Researcher: What is the target, and where is its site?

Modeller: It is a TetR family transcriptional regulator from Roseobacteraceae, possibly just one domain. The site is mostly helical and mixes charged and nonpolar side chains. All structures and binding outcomes here come from computation, not measurement.

Researcher: The target sequence is MARGLARDHAEKRDAIRKGAAEYFAKKGFDRASMSGAAKACGVSKALLYHYYDSKESMLSDILKTHYDHVVEQAEQAAPDGLRALMAALLEAFEHSDAEHKLQLETLHTLPDDLQQPVLSHQRTLVRLMSGALQQQRPDLTGDRLRAATMTVFGIINWVYQWHRPGKGLSRAEFAELAADFAEGGLERL

The starting 67-residue minibinder is SDEERIKRLLGAMEYNVKTIRSFPDPNDEDYIIAQITLHEALFTLRILAERVGDTETLELVEKYAGL

Predicted starting complex, target first:
Amino acid sequence: MARGLARDHAEKRDAIRKGAAEYFAKKGFDRASMSGAAKACGVSKALLYHYYDSKESMLSDILKTHYDHVVEQAEQAAPDGLRALMAALLEAFEHSDAEHKLQLETLHTLPDDLQQPVLSHQRTLVRLMSGALQQQRPDLTGDRLRAATMTVFGIINWVYQWHRPGKGLSRAEFAELAADFAEGGLERL
Amino acid sequence: SDEERIKRLLGAMEYNVKTIRSFPDPNDEDYIIAQITLHEALFTLRILAERVGDTETLELVEKYAGL
């Protein structure tokens, strides 16, 4: 009974985070409000204030929770190498357009203590990618490693601009193509 | 609106330029994150600024494109 109730609350929290992310991304964070977020999520404002002091703390939690999932998948995949890591990231980023837009456009406006949980996760992803590249090419260091790391994230992040569900390659099919491209390029360096 | 997005992305651009200039080690994860974020912001800014004819923003994009 208590375990079932806790799962229901966690699922409700996840639905609130997803609905609020969509609302913030669509409305524009500056014009967004806790009342608007509550309406968009189909919950009371009192319930949101039970969890969050402000829309800023809500945004921090939305982004942190998104990156909790991304980092978990990336950490599980990274020991298996670059291909596995790229696939994990591309899968974990699927259906997260709102979160991507908010981290790009809005995260920097939050107080430092609300940014750090998200930045800490992003640091982990950079470290995992740099490590996966060096696992395959131990001689890749310094500026070349940095450029390669940026290049692979460029491939991964570019999907937000063009990859649409149900059109052309699935995310999994694209992940294999992208990994072929990255591994082939890495061999030629 | 595109204009509202341009404002937010200009803020992101300025923040990440400051971060890059603050970190002496280009292999620091914070430097790399700021580089990735800056160039994604610059790419989107160029598209939006071209769409609305915002030549001032296009000049800023060119100014920071090599950072």
């Amino acid at each position: 009974m208590a375990r079932g109730l806790a799962r229901d609350h966690a699922e409700k929290r996840d639905a609130i985070r997803k609905g609020a992310a969509e609302y913030f991304a669509k409305k524009g964070f500056d014009r967004a409000s806790m009342s608007g977020a509550a309406k968009a999520c189909g919950v009371s404002k009192a319930l949101l204030y039970h969890y969050y002091d402000s829309k800023e703390s809500m945004l921090s939690d939305i982004l942190k929770t998104h990156y909790d999932h991304v980092v978990e998948q990336a950490e599980q995949a990274a020991p298996d190498g670059l291909r596995a890591l790229m696939a994990a990231l591309l899968e974990a980023f699927e259906h997260s357009d709102a979160e991507h837009k908010l981290q790009l456009e809005t995260l920097h406006t939050l107080p430092d203590d609300l940014q750090q949980p998200v930045l800490s996760h992003q640091r982990t992803l950079v470290r995992l990618m740099s490590g996966a590249l060096q696992q395959q090419r131990p001689d890749l260091t310094g500026d070349r490693l940095r450029a390669a790391t940026m290049t692979v994230f460029g491939i991964i992040n570019w999907v937000y601009q063009w990859h649409r569900p149900g059109k052309g390659l699935s995310r999994a099919e694209f992940a294999e193509l992208a990994a072929d491209f990255a591994e082939g390029g890495l061999e030629r360096l | 609106s595109d204009e509202e997005r341009i404002k937010r992305l200009l803020g992101a651009m300025e923040y990440n330029v400051k971060t890059i200039r603050s970190f002496p080690d280009p292999n620091d994860e914070d430097y790399i994150i700021a580089q990735i974020t800056l160039h994604e912001a610059l790419f989107t800014l160029r598209i939006l600024a071209e769409r609305v004819g915002d030549t001032e923003t296009l000049e800023l994009v060119e100014k920071y494109a090599g950072l």

How do they meet?

Modeller: The binder's first helix lies along target K101, L104, E105 and H108. Its second runs from target R123, V126 and R146 past M150 and F153 to H100 and W158.

Researcher: What does R5Y/L9N/I32A do to the binder?

Modeller: Predicted affinity falls sharply, and no reliable binding pose emerges. Binder R5 originally pairs with target E105, L9 rests against L104 and E105, and I32 against V126 and R146. Losing a charge and two nonpolar side chains together may be too much.

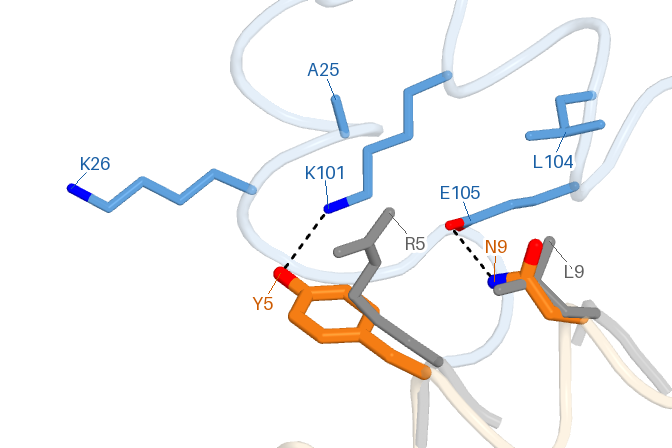
R5Y and L9N near target K101, L104 and E105, with old side chains gray, new ones orange and target residues blue. Dashes in these pictures mark polar contacts in a single prediction; the text goes by what most predictions agree on, which may be fewer bonds.

Researcher: And E4D/K7R/D28N?

Modeller: It is predicted to be helpful and becomes the working design. The shorter D4 keeps the salt bridge to target R31, while binder positions 7 and 28 have no steady contact before or after. The contacts don't explain the gain.

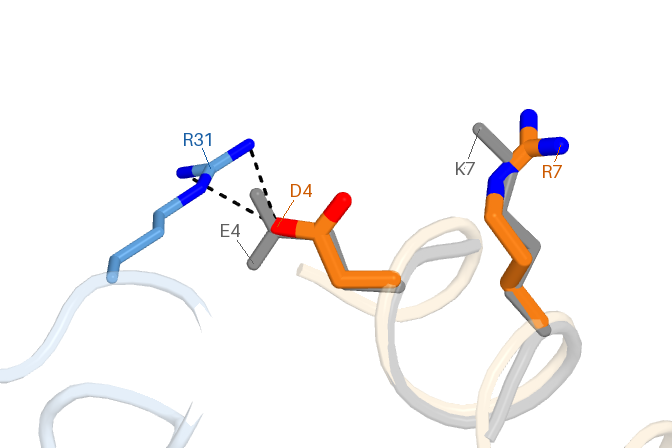
E4D and K7R with target R31.

Researcher: What about D4E/R21E/Y31R?

Modeller: Predicted affinity is lower, so the step is dropped. Binder position 4 keeps its salt bridge, and 21 stays out of contact. Arginine at 31 loses the tyrosine's contact with target R146, perhaps through charge repulsion. Binder E29 and I33 also leave target V126.

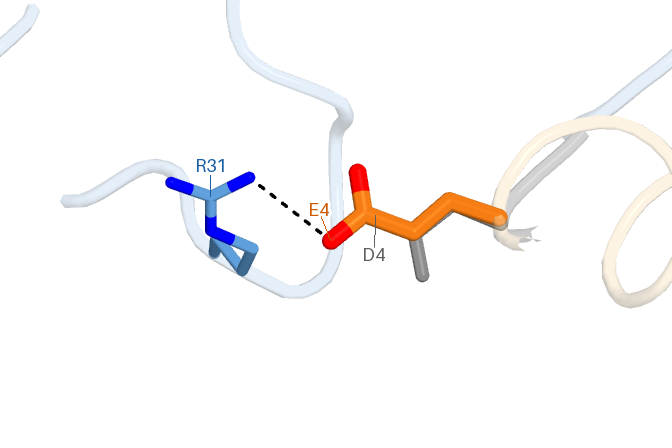
D4E beside target R31.

Researcher: How does N27T/D30V/F43S fare?

Modeller: It is predicted to be harmful and is not kept. Binder position 27 loses target G142, valine cannot make D30's salt bridge to target R123, and serine only grazes target W158, which the phenylalanine covered along with Q161. Any of these losses could matter.

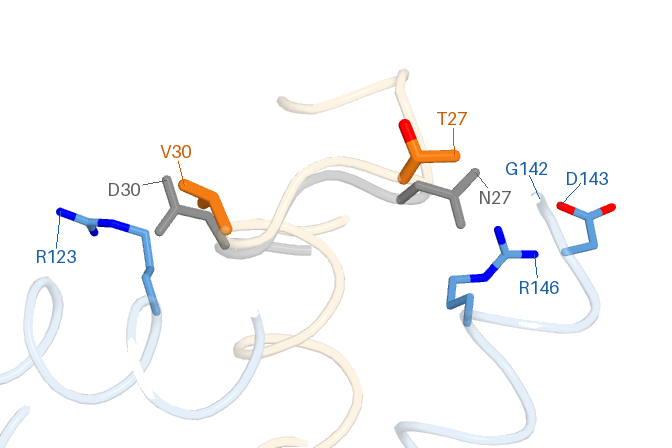
N27T and D30V near target R123, G142 and R146.

Researcher: Suppose the replacements are D4E/R5E/I36M.

Modeller: They are predicted to be harmless, with no clear gain, so the working design stands. Binder E4 still pairs with target R31. E5 turns a salt bridge with target E105 into a meeting of like charges, while M36 reaches target M150 as well as F153. These effects may cancel.

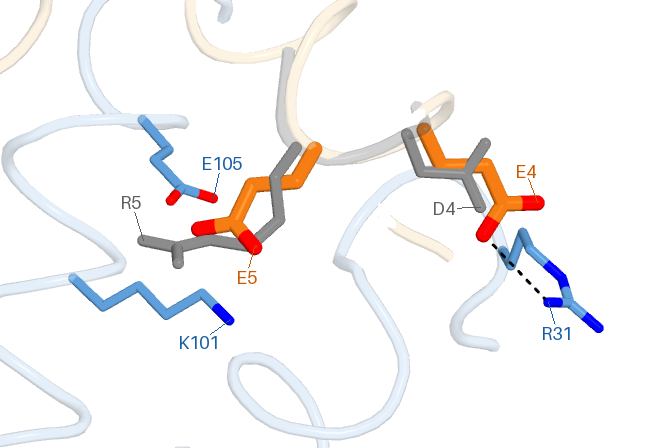
R5E and D4E with target R31, K101 and E105.

Researcher: What happens with D30Q/I36E/E40D?

Modeller: Predicted affinity falls steeply, with no trustworthy pose, and the step is discarded. It removes the charge facing target R123, puts an acid where isoleucine met target F153, and shortens the side chain hydrogen-bonded to target H100. Burying a charge against an aromatic ring is probably costly.

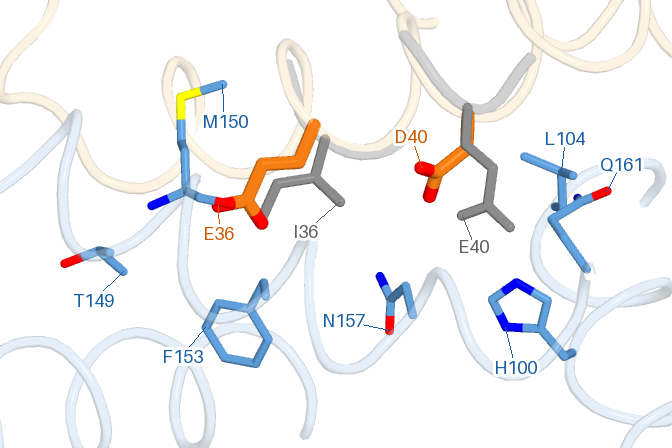
E40D and I36E near target H100, M150 and F153, laid onto the earlier design's pose.

Researcher: And D4W/E29H/E40R?

Modeller: This is predicted to be very harmful and is also discarded; the binder cannot be placed with confidence. Three acids go, which faced target R31, R123 and H100 respectively. Bulky or basic substitutes plausibly suit those partners poorly, though none is tested alone.

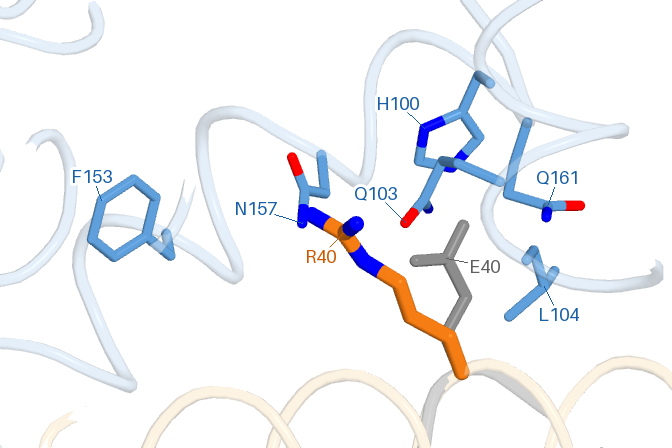
E40R near target H100 and L104, laid onto the earlier design's pose.

Researcher: What comes of R5H/R8N/I36V?

Modeller: Lower predicted affinity, so nothing is carried forward. Both binder arginines formed salt bridges with target E105; H5 offers a hydrogen bond and N8 simple contact. V36 touches target M150 and F153, so the lost charge pairing seems the likelier cause.

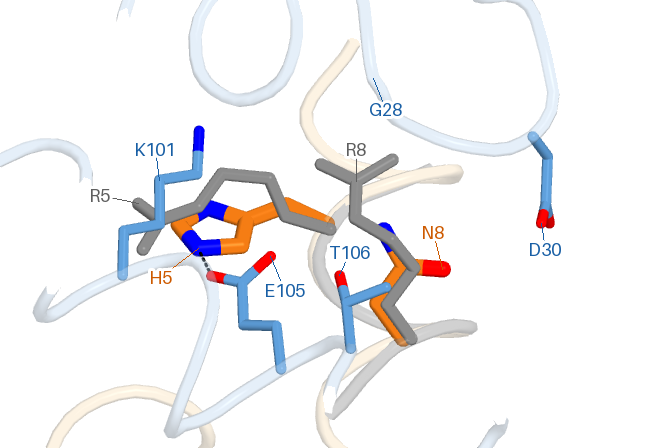
R8N and R5H around target K101 and E105.

Researcher: How about N28D/Y31R/E40D?

Modeller: Predicted affinity is essentially unchanged, and the working design stays. Binder position 28 remains out of contact, and 31 again loses target R146, so that loss can apparently be tolerated. D40 keeps the hydrogen bond to target H100 and the contact with L104, and adds N157.

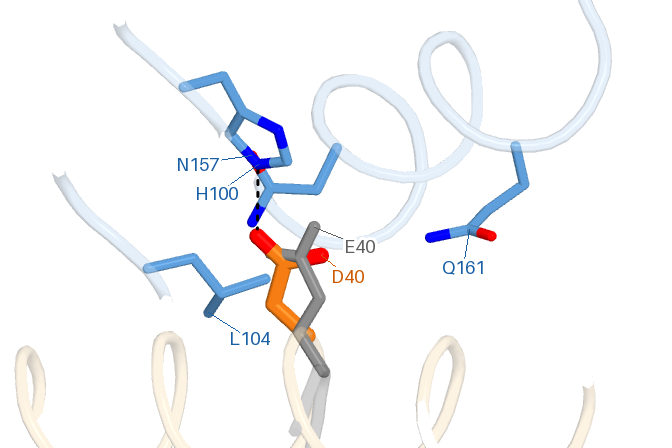
E40D with target H100, L104 and N157.

Researcher: What does I36M/T37N/A41V give?

Modeller: Predicted affinity rises, making this the working design. The long, flexible M36 spans target M150 and F153. N37 settles against target L104, which threonine only brushed, while position 41 still hardly reaches it. Binder Q35 gains a hydrogen bond to target R146, though A12 loses its backbone bond to H108. Fuller central packing may explain the gain, but no replacement is isolated.

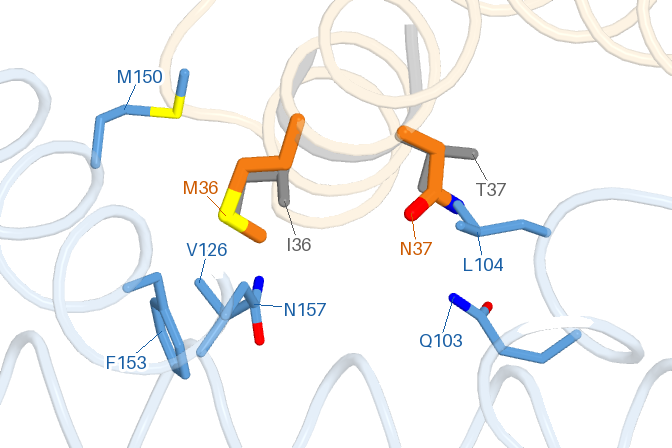
I36M and T37N near target L104, M150 and F153.

Researcher: And N27K/D30T/E40D?

Modeller: Predicted affinity is much lower, and the step is rejected. Binder position 27 leaves target R146, and T30 gives up the salt bridge to target R123. D40 still bonds to target H100 and was tolerated in another combination, so the other two replacements are stronger suspects.

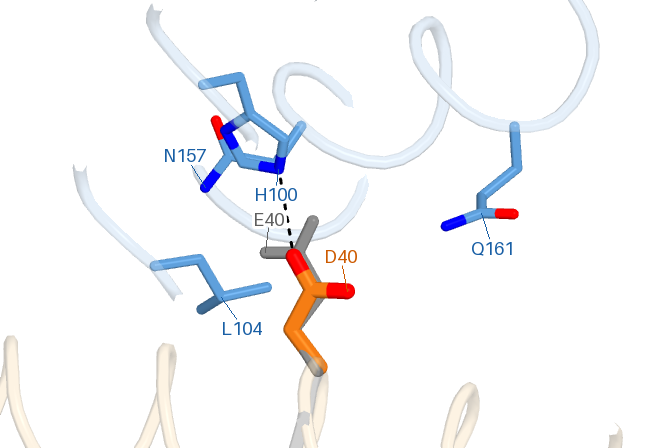
E40D among target H100, L104, N157 and Q161.

Researcher: What about P26K/E29P/Q35T?

Modeller: The step is predicted to be helpful and becomes the working design. Its own contacts don't show why: K26 loses a backbone hydrogen bond to target R146 and brings a like charge near it, P29 loses a salt bridge to target R127, and T35 keeps target M150 but not the bond to R146. However, binder A12, N27 and Y31 regain target H108, G142 and R146 respectively. Proline near the helix's start might steady it.

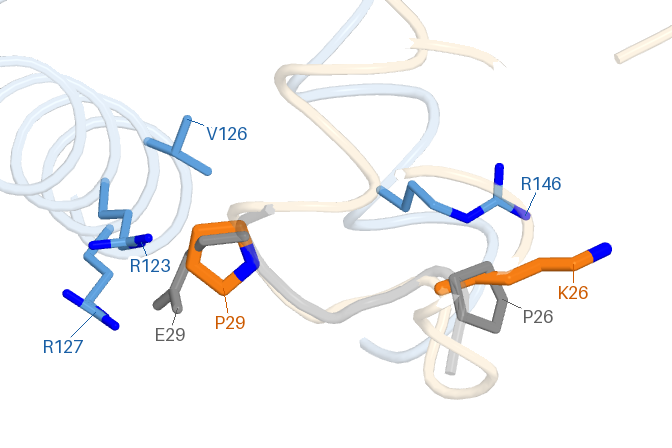
E29P and P26K with target R123, V126, R127 and R146.

Researcher: How does R8P/K26R/I32M do?

Modeller: Predicted affinity falls, so it is set aside. R26 gains a salt bridge to target D143, and M32 extends to target T149 and M150. But P8 loses salt bridges to target D30 and E105, and binder A12 loses its bond to H108. Proline within this helix may distort it, outweighing the new contacts.

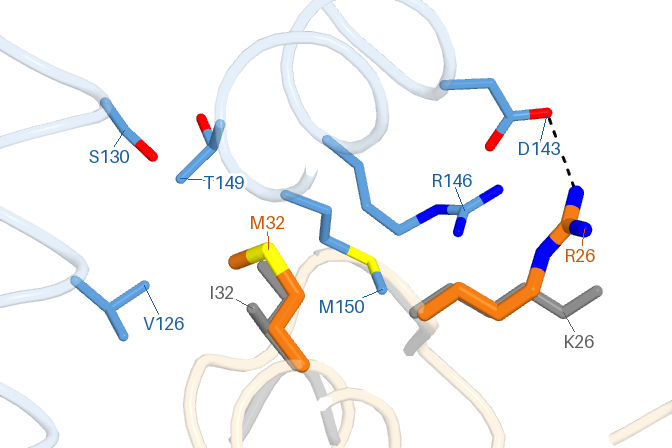
I32M and K26R near target V126, D143, R146 and M150.

Researcher: And D4E/P24S/N37Y?

Modeller: That is predicted to be harmful and is not adopted. Binder E4 keeps target R31, and position 24 makes no steady contact either way. Y37 retains target L104 and adds hydrogen bonds to Q103 and Q122, while binder R8 loses target D30. Extra contacts evidently don't guarantee a gain, and the cause is unclear.

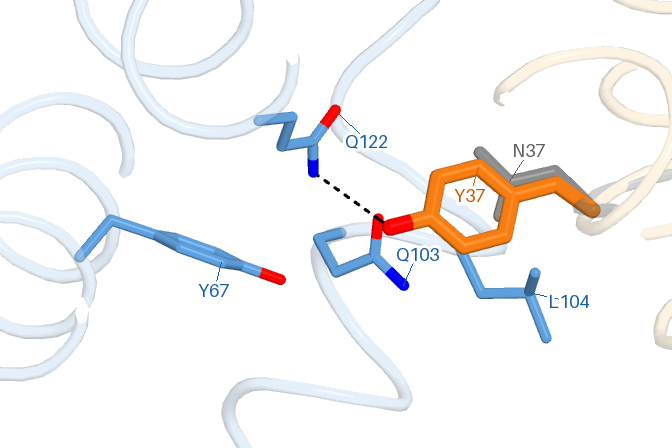
N37Y among target Y67, Q103, L104 and Q122.

Researcher: What is the result of R5M/I32H/M36L?

Modeller: Predicted affinity drops a long way, and the working design holds. M5 loses the salt bridge to target E105. H32 and L36 keep their predecessors' partners, target V126 and R146, and M150 and F153. Since reversing the charge at 5 was tolerated earlier, a poorer fit at 32 or 36 may contribute.

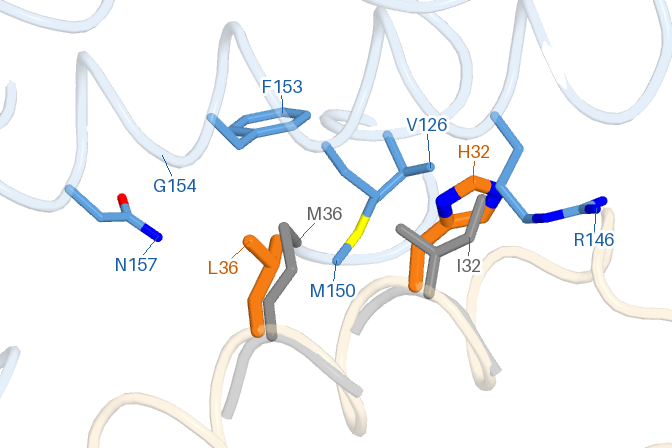
I32H and M36L near target V126, R146, M150 and F153.

Researcher: What about L9K/N37D/F43L?

Modeller: It is predicted to be strongly harmful, with no dependable pose, and is dropped. Binder L9 lay against target E105, N37 against L104 and F43 against W158. An acid beside leucine and the loss of an aromatic ring are both plausible costs.

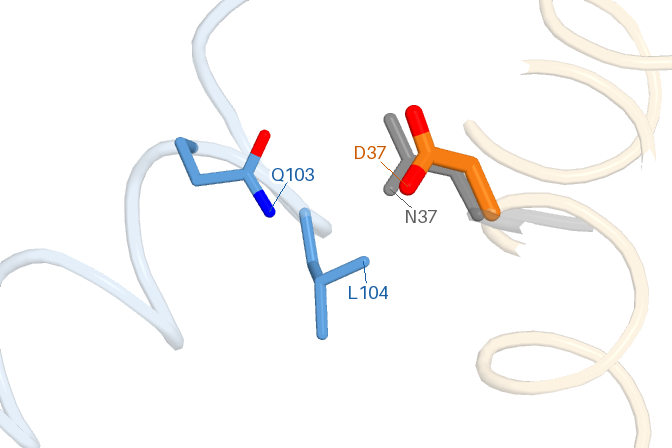
N37D beside target Q103 and L104, laid onto the earlier design's pose.

Researcher: Which design is best overall?

Modeller: The one combining E4D/K7R/D28N, I36M/T37N/A41V and P26K/E29P/Q35T. Its predicted affinity is far higher than the start's, and its interface is modelled with confidence.

Its sequence is SDEDRIRRLLGAMEYNVKTIRSFPDKNNPDYIIATMNLHEVLFTLRILAERVGDTETLELVEKYAGL

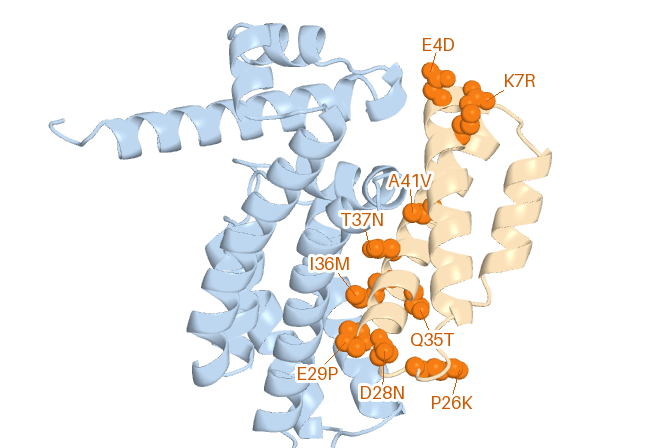
The final complex, with the target pale blue, the binder pale orange and side chains that differ from the start as orange spheres.

Researcher: What does this target want from a binder?

Modeller: The predictions favor a nonpolar core along the second helix: binder I32 and I33 against target V126, M36 across M150 and F153, and aromatic F43 against W158. Small, neutral N37 suits target L104.

Around that core, they favor acids at binder 4, 30 and 40, facing target R31, R123 and H100. Binder R8 pairs with target D30 and E105, supported by the more replaceable R5, while L9, A12 and Y15 line target E105 and H108.

Because replacements came in groups, the cautions are inferences. Avoid removing the charge at binder 8 or 30, replacing I32 or F43, putting acids at 36 or 37, or placing arginine at 40: every step that does so lowers predicted affinity.